The nanobody in this example covered a largely helical patch on the bacterial small ribosomal subunit protein uS15, a surface where aromatic and aliphatic side chains lay among polar and charged ones. All structures and binding effects described here were predicted by computation, and none was measured.

Target sequence: MLTQKAKEKVIEQHKIHETDSGSSEVQVALLSEEILRLISHLKKHPKDFSSKRGLLRQVAKRRTLLAYLKHESPKRYVALAKKLGIKAA

Starting nanobody sequence: DVQLVESGGGVVQPGGSLRLSCVASGYTVSLLVVGWYRQAPGKEREKVAHIFITGITNYADSAKGRFTISRDESKNTVYLQMNSLRPEDTAAYYCRAFTGSYSRAYWGQGTLVTVSS

Structure prediction before any mutation:
């Protein structure tokens, strides 16, 4: 889980406008950071199956939000995918 | 297929409250991006509020502070609590759900809200 301070930093880095704290872009960015933390954790603790299930859930959530963004705004989707270095599929 | 049924609309005086319900079937509501939209006579349909699969909510400026979107997984239902209603809130209100599994949006039939003296 990201701390409140870490969440605020990610929100500031990805907000579309001054008050943006819940856009699809921000949510994807927050999920991406948590996914990285879980991957690093699981490298050290490969038999932590509870964390592995959590990782899979977070990946599925991110995939859904990316699909939603692509459906609602292809231009914003491409921009986010480029910014995060993920495949624009 | 995802099916959505809205209810809770009606006639209410200014300053009043209504709670709209959107019952989903054919899919688990917590796996849907669900939103409320409204369309007033002669206007285009506009976003009111969304609840994402993360549980995060967004509101249009016209709804902030007055409306609350929430989700009850045990009833597979999304609610829109509308407080401090104004005549300009008069519209048909529609529930919309998006599923990543099919990359597809689904609409309900709508429920009418009338705010008048």
């Amino acid at each position: 889980m990201l701390t409140q301070k870490a969440k605020e930093k990610v929100i500031e880095q990805h907000k579309i406008h001054e008050t943006d704290s819940g856009s699809s872009e921000v949510q994807v960015a927050l999920l991406s950071e948590e996914i990285l933390r879980l991957i690093s954790h699981l490298k050290k603790h490969p038999k932590d199956f509870s964390s592995k299930r959590g990782l899979l859930r977070q990946v599925a959530k991110r995939r859904t939000l990316l699909a939603y963004l692509k459906h609602e705004s292809p231009k914003r989707y491409v921009a986010l995918a480029k910014k995060l270095g993920i495949k624009a599929a | 297929d995802v099916q959505l049924v809205e209810s809770g609309g009606g006639v209410v005086q200014p300053g009043g409250s209504l709670r709209l319900s959107c019952v989903a079937s054919g899919y688990t509501v917590s796996l849907l991006v669900v939103g409320w939209y409204r369309q007033a006579p002669g206007k285009e349909r506009e976003k009111v509020a969304h609840i994402f699969i993360t549980g995060i909510t967004n509101y249009a400026d016209s709804a902030k502070g007055r409306f609350t979107i929430s989700r009850d997984e045990s009833k597979n239902t999304v609610y829109l609590q509308m407080n401090s209603l104004r005549p300009e809130d008069t519209a048909a209100y529609y529930c919309r759900a998006f599923t990543g599994s099919y990359s597809r949006a689904y609409w309900g039939q709508g429920t009418l809200v009338t705010v008048s003296s």

Residues are numbered sequentially along each chain, without an antibody numbering scheme. At the outset, the target's Tyr68 lay against the binder's Val33 in CDR1 and hydrogen-bonded to His50 in CDR2. Also in CDR2, Phe52 rested on the target's Gln27, Leu65 and Tyr68, Ile53 on Lys61 and Thr64, and Ile56 on Gly22 and Gln27. The binder's Thr54 hydrogen-bonded to Gln27, and Asn58 to the backbone of Gly22. From CDR3, Arg96 formed a salt bridge with the target's Glu72, while Phe98 lay across Ala67, Tyr68 and His71.

At each step, a script made replacements in the binder, starting from the best design so far, called the parent.

Step 1 changed Val33 to Ile, Phe52 to His and Phe98 to Leu, and the modelled interaction got much weaker. No reliable bound arrangement emerged. All three original side chains had touched the target's Tyr68. Histidine is more polar than phenylalanine and leucine lacks its flat face, so the packing around that tyrosine may have suffered, although no single replacement could be blamed.

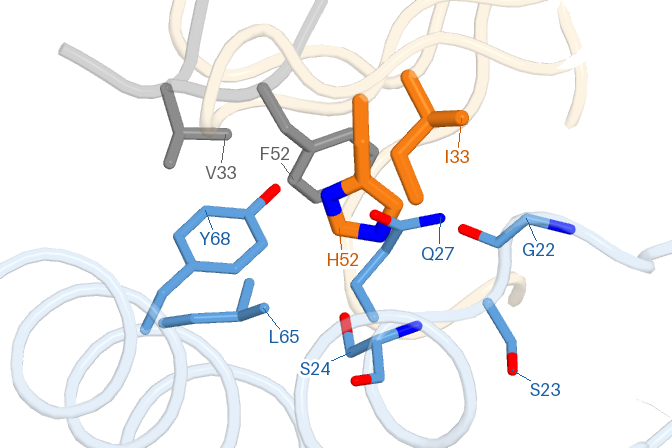
Phe52 to His and Val33 to Ile near the target's Gln27, Leu65 and Tyr68, with old side chains gray, new ones orange and target residues blue. Throughout, dashed lines are the polar contacts of just the one model drawn; the discussion ignores those that don't recur across predictions.

In step 2, Phe98 to Asn alone was expected to reduce affinity sharply. The variant could not be placed on the target with confidence. A small polar amide was presumably a poor substitute for the broad ring that had covered the target's Ala67, Tyr68 and His71.

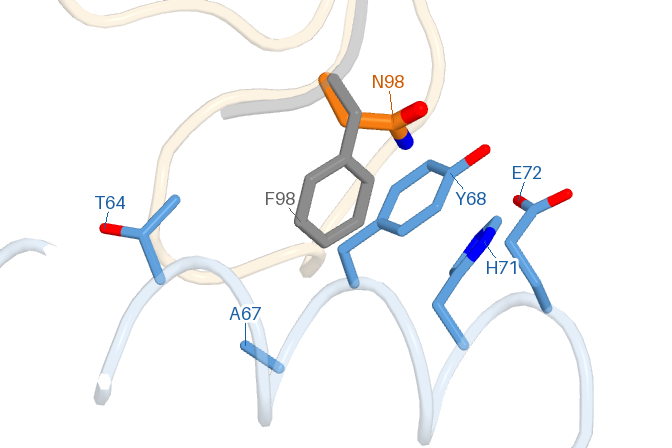
Phe98 to Asn, overlaid on the parent's pose beside the target's Ala67, Tyr68 and His71.

Step 3 combined Thr54 to Ile, Phe98 to Pro and Ala105 to Ser, and came out far behind in the prediction. The binding mode became uncertain. Isoleucine had no hydroxyl to offer the target's Gln27, and proline both removed the aromatic ring and constrained the CDR3 backbone. Ala105 had only grazed the target's His71, making it the least likely culprit.

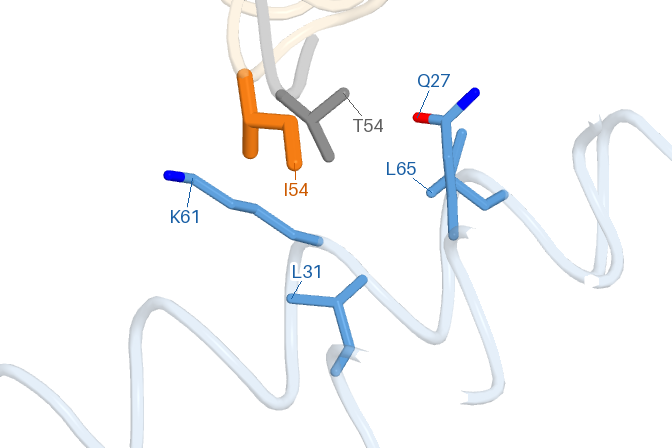
Thr54 to Ile, overlaid on the parent's pose near the target's Gln27, Leu31, Lys61 and Leu65.

With His50 to Tyr, Phe98 to Met and Ala105 to Leu in step 4, the modelled interaction became far weaker. Again no dependable complex was found. Methionine is hydrophobic, but its flexible chain may not have reproduced the packing of a rigid ring. The larger residue at 50 could also have disturbed the hydrogen bond to the target's Tyr68.

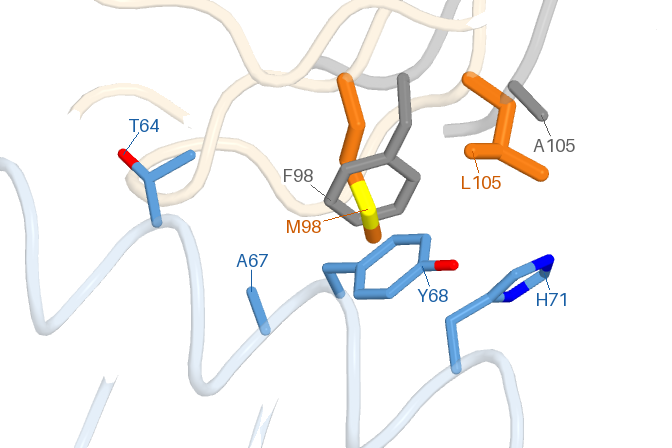
Phe98 to Met and Ala105 to Leu beside the target's Thr64, Ala67, Tyr68 and His71.

Step 5, Thr54 to Gln with Arg96 to Tyr, was expected to hurt binding severely. It gave no trustworthy pose to inspect. Tyrosine lacked the positive charge that had paired with the target's Glu72, and glutamine, though able to hydrogen-bond, was perhaps too long to meet Gln27 as threonine had. Either change could have been responsible.

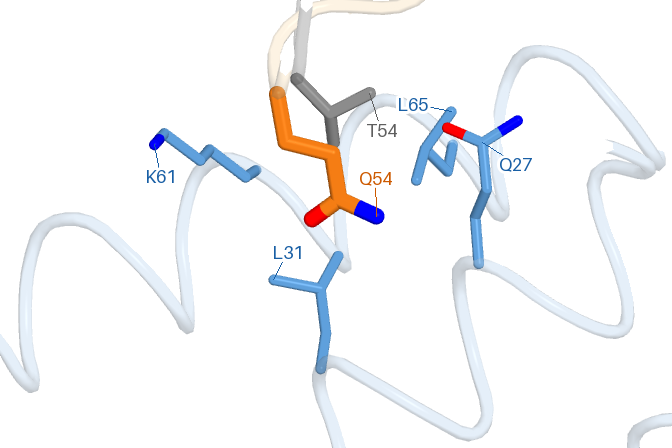
Thr54 to Gln among the target's Gln27, Leu31, Lys61 and Leu65.

Phe52 to Leu and Phe98 to Thr, made together in step 6, fell far behind the parent in the prediction. How this variant would sit on the target remained unresolved. Both phenylalanines flanking the target's Tyr68 had given way to smaller side chains, probably leaving too little surface to pack against it.

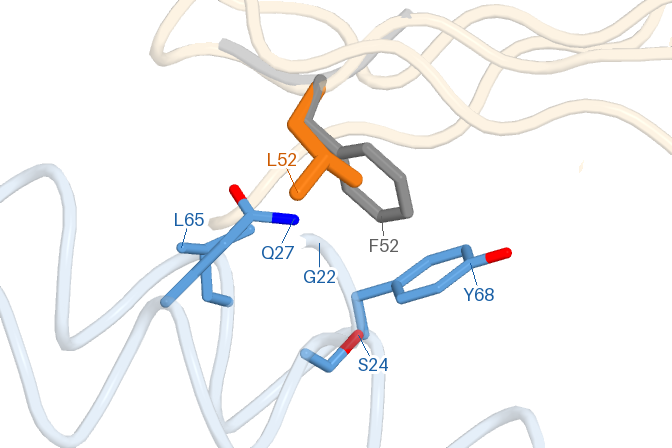
Phe52 to Leu, overlaid on the parent's pose near the target's Gln27, Leu65 and Tyr68.

In step 7, Asn58 to Tyr made the modelled interaction weaker. The asparagine had hydrogen-bonded to the backbone of the target's Gly22, whereas the tyrosine found no lasting contact. The extra bulk apparently gained nothing in exchange for that bond.

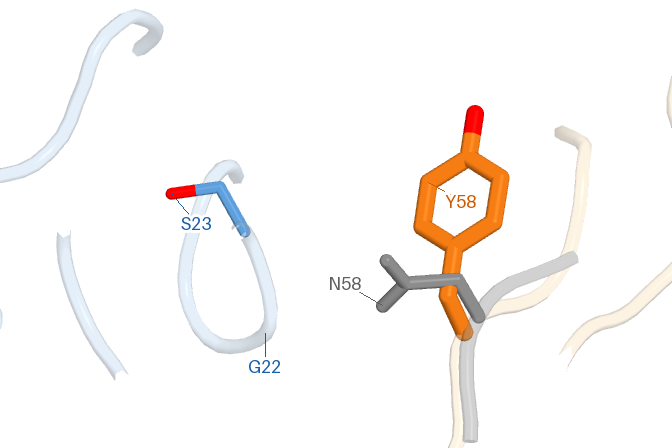
Asn58 to Tyr near the target's Gly22 and Ser23.

Step 8 changed only Val33 to Ile, which was expected to enhance affinity. Both side chains packed against the target's Tyr68. Isoleucine keeps the branched shape of valine and adds one carbon, so it plausibly filled the space beside the ring more completely. This design became the parent, and its result suggested that the loss in step 1 had come from replacing the phenylalanines.

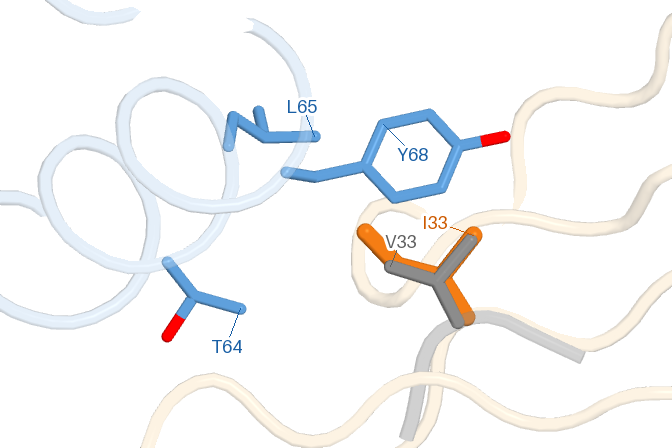
Val33 to Ile beside the target's Thr64, Leu65 and Tyr68.

Step 9 introduced Ile56 to Val, Tyr59 to Phe and Ser103 to Tyr, and the modelled interaction got stronger. Val56 kept the contacts with the target's Gly22 and Gln27, and neither residue at 59 engaged the target consistently. In CDR3, Ser103 had merely brushed Ala67 and His71, but Tyr103 packed against both and hydrogen-bonded to the backbone of His71. A long aromatic side chain tipped with a hydroxyl is well suited to that double role. It offered the likeliest explanation, though it was not tested alone. All three replacements were carried forward.

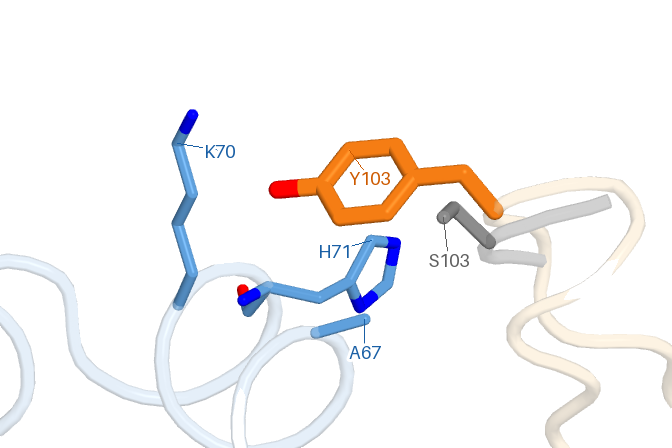
Ser103 to Tyr beside the target's Ala67, Lys70 and His71.

Thr54 to Asp with Asn58 to Gly, in step 10, came out far behind in the prediction. Asp54 gave up the hydrogen bond to the target's Gln27 and instead packed against Lys61, forming a salt bridge, while Gly58 lost the bond to Gly22. Elsewhere, the binder's Tyr37 bonded to Glu72, and its Lys47 to Tyr68 and Glu72. However, His50 lost its bond to Tyr68, and Ile53 left Lys61 and Thr64. The new polar contacts evidently did not make up for those they displaced.

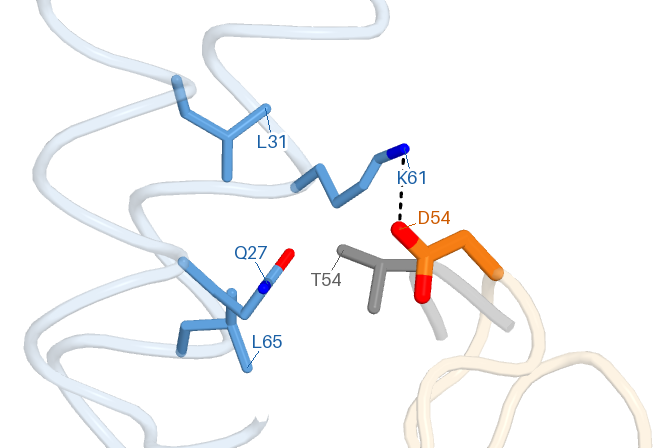
Thr54 to Asp among the target's Gln27, Leu31, Lys61 and Leu65.

Step 11 made Thr54 to Asp by itself, and this was expected to reduce affinity greatly. No convincing complex formed, so the salt bridge of step 10 could not be counted on. The site lay near the target's Leu31 and Leu65 as well as Lys61, and it seemed to suit a compact, neutral hydrogen-bonding partner for Gln27 better than a carboxylate.

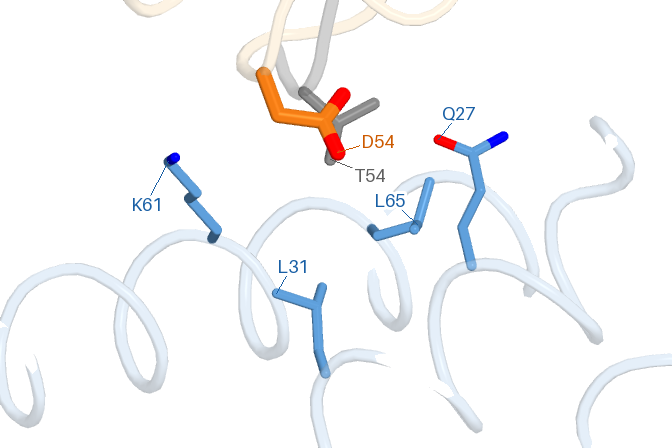
Thr54 to Asp as a single replacement, with the target's Gln27, Leu31, Lys61 and Leu65.

In step 12, Thr54 to Asp was joined by Gly100 to Ala and Tyr103 to Gly, giving a much weaker modelled interaction. The binder's position was again poorly defined. Glycine at 103 removed the ring that had rested on the target's Ala67 and His71. Since Asp54 alone had caused a large loss, little could be learned about either CDR3 replacement.

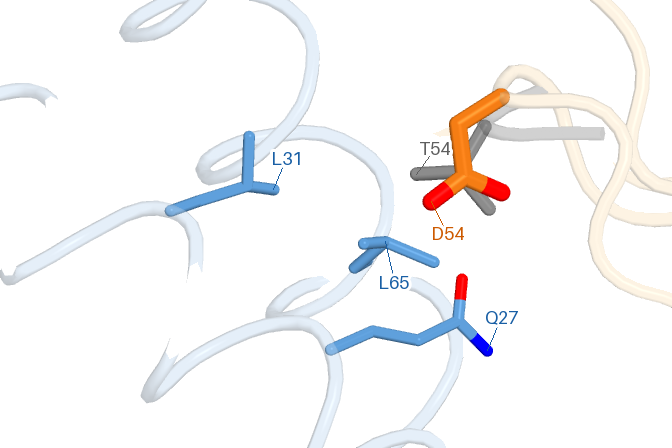
Thr54 to Asp, overlaid on the parent's pose near the target's Gln27, Leu31 and Leu65.

Asn58 to Gly on its own, in step 13, was expected to hurt binding. The bond to the target's Gly22 disappeared, as did the one between the binder's His50 and Tyr68. New contacts from Ile33 to the target's Leu65, Phe52 to Ser23 and Lys47 to Tyr68 did not compensate. Glycine may have loosened this end of CDR2, spreading the effect beyond the replaced residue.

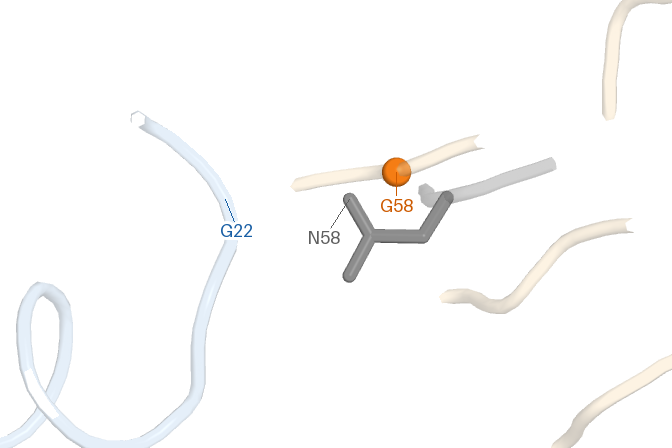
Asn58 to Gly near the target's Gly22.

Step 14 paired Ile33 to Val with Thr54 to Tyr, and the modelled interaction weakened greatly. The binder shifted on the target. Tyr54 lay against the target's Lys61 without bonding to Gln27, and Val33 touched Thr64 as well as Tyr68. The binder's Val56 left Gln27, Asn58 lost its bond to Gly22, and His50 now only packed against Tyr68, while Tyr37 gained contact with Glu72. Valine at 33 had supported the original pose, so the bulky ring at 54 was the more probable cause of the shift.

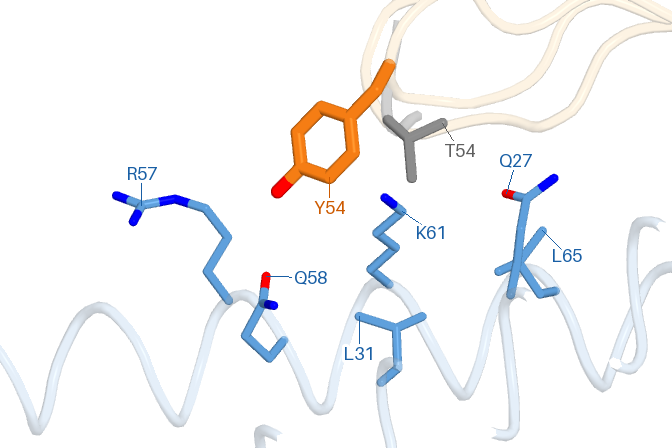
Thr54 to Tyr among the target's Gln27, Leu31, Arg57, Gln58, Lys61 and Leu65.

The replacements of step 15, Ile33 to Val, Val56 to Thr and Tyr103 to Ser, came out behind in the prediction. Val33 still met the target's Tyr68, and Thr56 still met Gly22 and Gln27. Ser103, however, hardly reached Ala67 and His71 and made no backbone hydrogen bond. The result fitted steps 8 and 9, in which larger residues at 33 and 103 accompanied gains, and left the effect of Thr56 unknown.

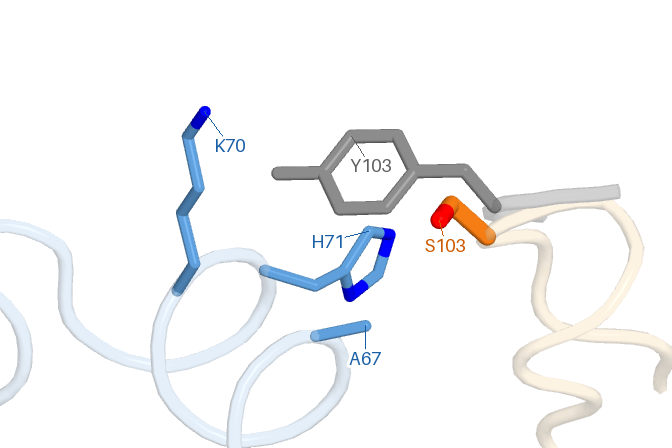
Tyr103 to Ser beside the target's Ala67, Lys70 and His71.

Step 16 combined Asn58 to Thr with Gly100 to Ala, and the pair was expected to help binding. Thr58 made no persistent target contact, so the bond to Gly22 was dispensable here. Gly100 had only skimmed the target's Thr64 and Ala67, whereas the methyl group of Ala100 packed against Thr64. Alanine may also have steadied CDR3, and threonine, which favors extended backbone, may have supported CDR2 better than glycine or tyrosine had. Their contributions could not be separated, and both passed into the new parent.

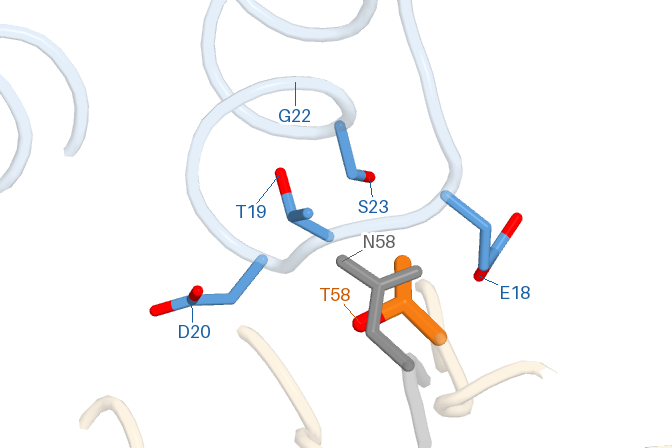
Asn58 to Thr near the target's Asp20, Gly22 and Ser23.

In step 17, Phe98 to Tyr with Ala100 to His was expected to reduce affinity. Tyr98 stayed on the target's Tyr68 and His71 and gained packing and a hydrogen bond with Glu72, but left Ala67. His100 exchanged Thr64 for Arg63, packing against it and bonding to it through backbone. The binder's Ile33 gained Thr64 and Leu65, and Tyr37 bonded to Glu72, yet Tyr103 lost both its packing and its bond with His71. The larger side chains seemed to have repositioned CDR3 at the expense of a better fit.

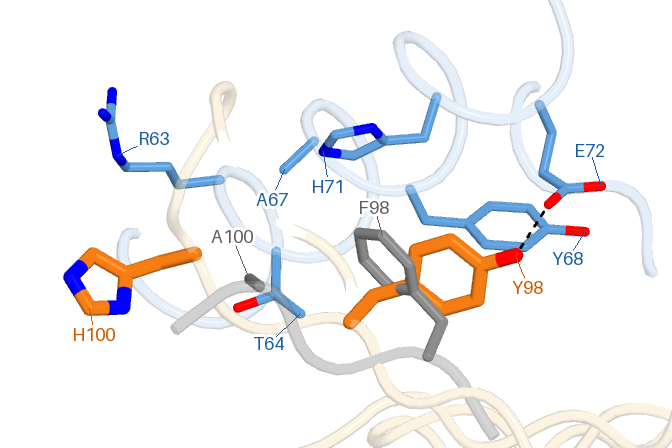
Phe98 to Tyr and Ala100 to His beside the target's Arg63, Thr64, Ala67, Tyr68, His71 and Glu72.

The best design overall was that of step 16, which carried Val33 to Ile, Ile56 to Val, Asn58 to Thr, Tyr59 to Phe, Gly100 to Ala and Ser103 to Tyr. It came out far ahead of the starting nanobody in the prediction, although confidence in its modelled interface was only moderate.

Final nanobody sequence: DVQLVESGGGVVQPGGSLRLSCVASGYTVSLLIVGWYRQAPGKEREKVAHIFITGVTTFADSAKGRFTISRDESKNTVYLQMNSLRPEDTAAYYCRAFTASYYRAYWGQGTLVTVSS

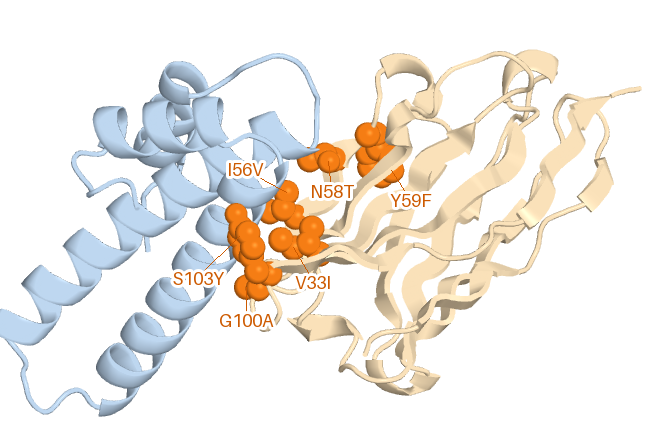
The final complex, with the target pale blue, the binder pale orange and side chains that differ from the start as orange spheres.

For this target, the predictions favored close hydrophobic packing around Tyr68, supplied by the binder's Ile33, Phe52 and Phe98. The evidence was firmest for isoleucine over valine at 33 and for keeping the ring at 98. Near the target's Gln27 they favored a small, neutral hydrogen-bonding residue, Thr54, with Val56 alongside. The best design also placed Tyr103 on the target's Ala67 and His71 and a small Ala100 on Thr64, though neither was tested alone. It retained the His50 bond to Tyr68, the Arg96 salt bridge to Glu72 and the packing of Ile53 on Lys61 and Thr64, whose separate contributions remained unknown.

The predictions argued against nonaromatic residues at binder position 98, against charge or extra bulk at 54, and against glycine or tyrosine at 58, where threonine was acceptable without a steady target contact. They favored snug additions that preserved the existing pose over new hydrogen bonds or salt bridges that displaced established contacts.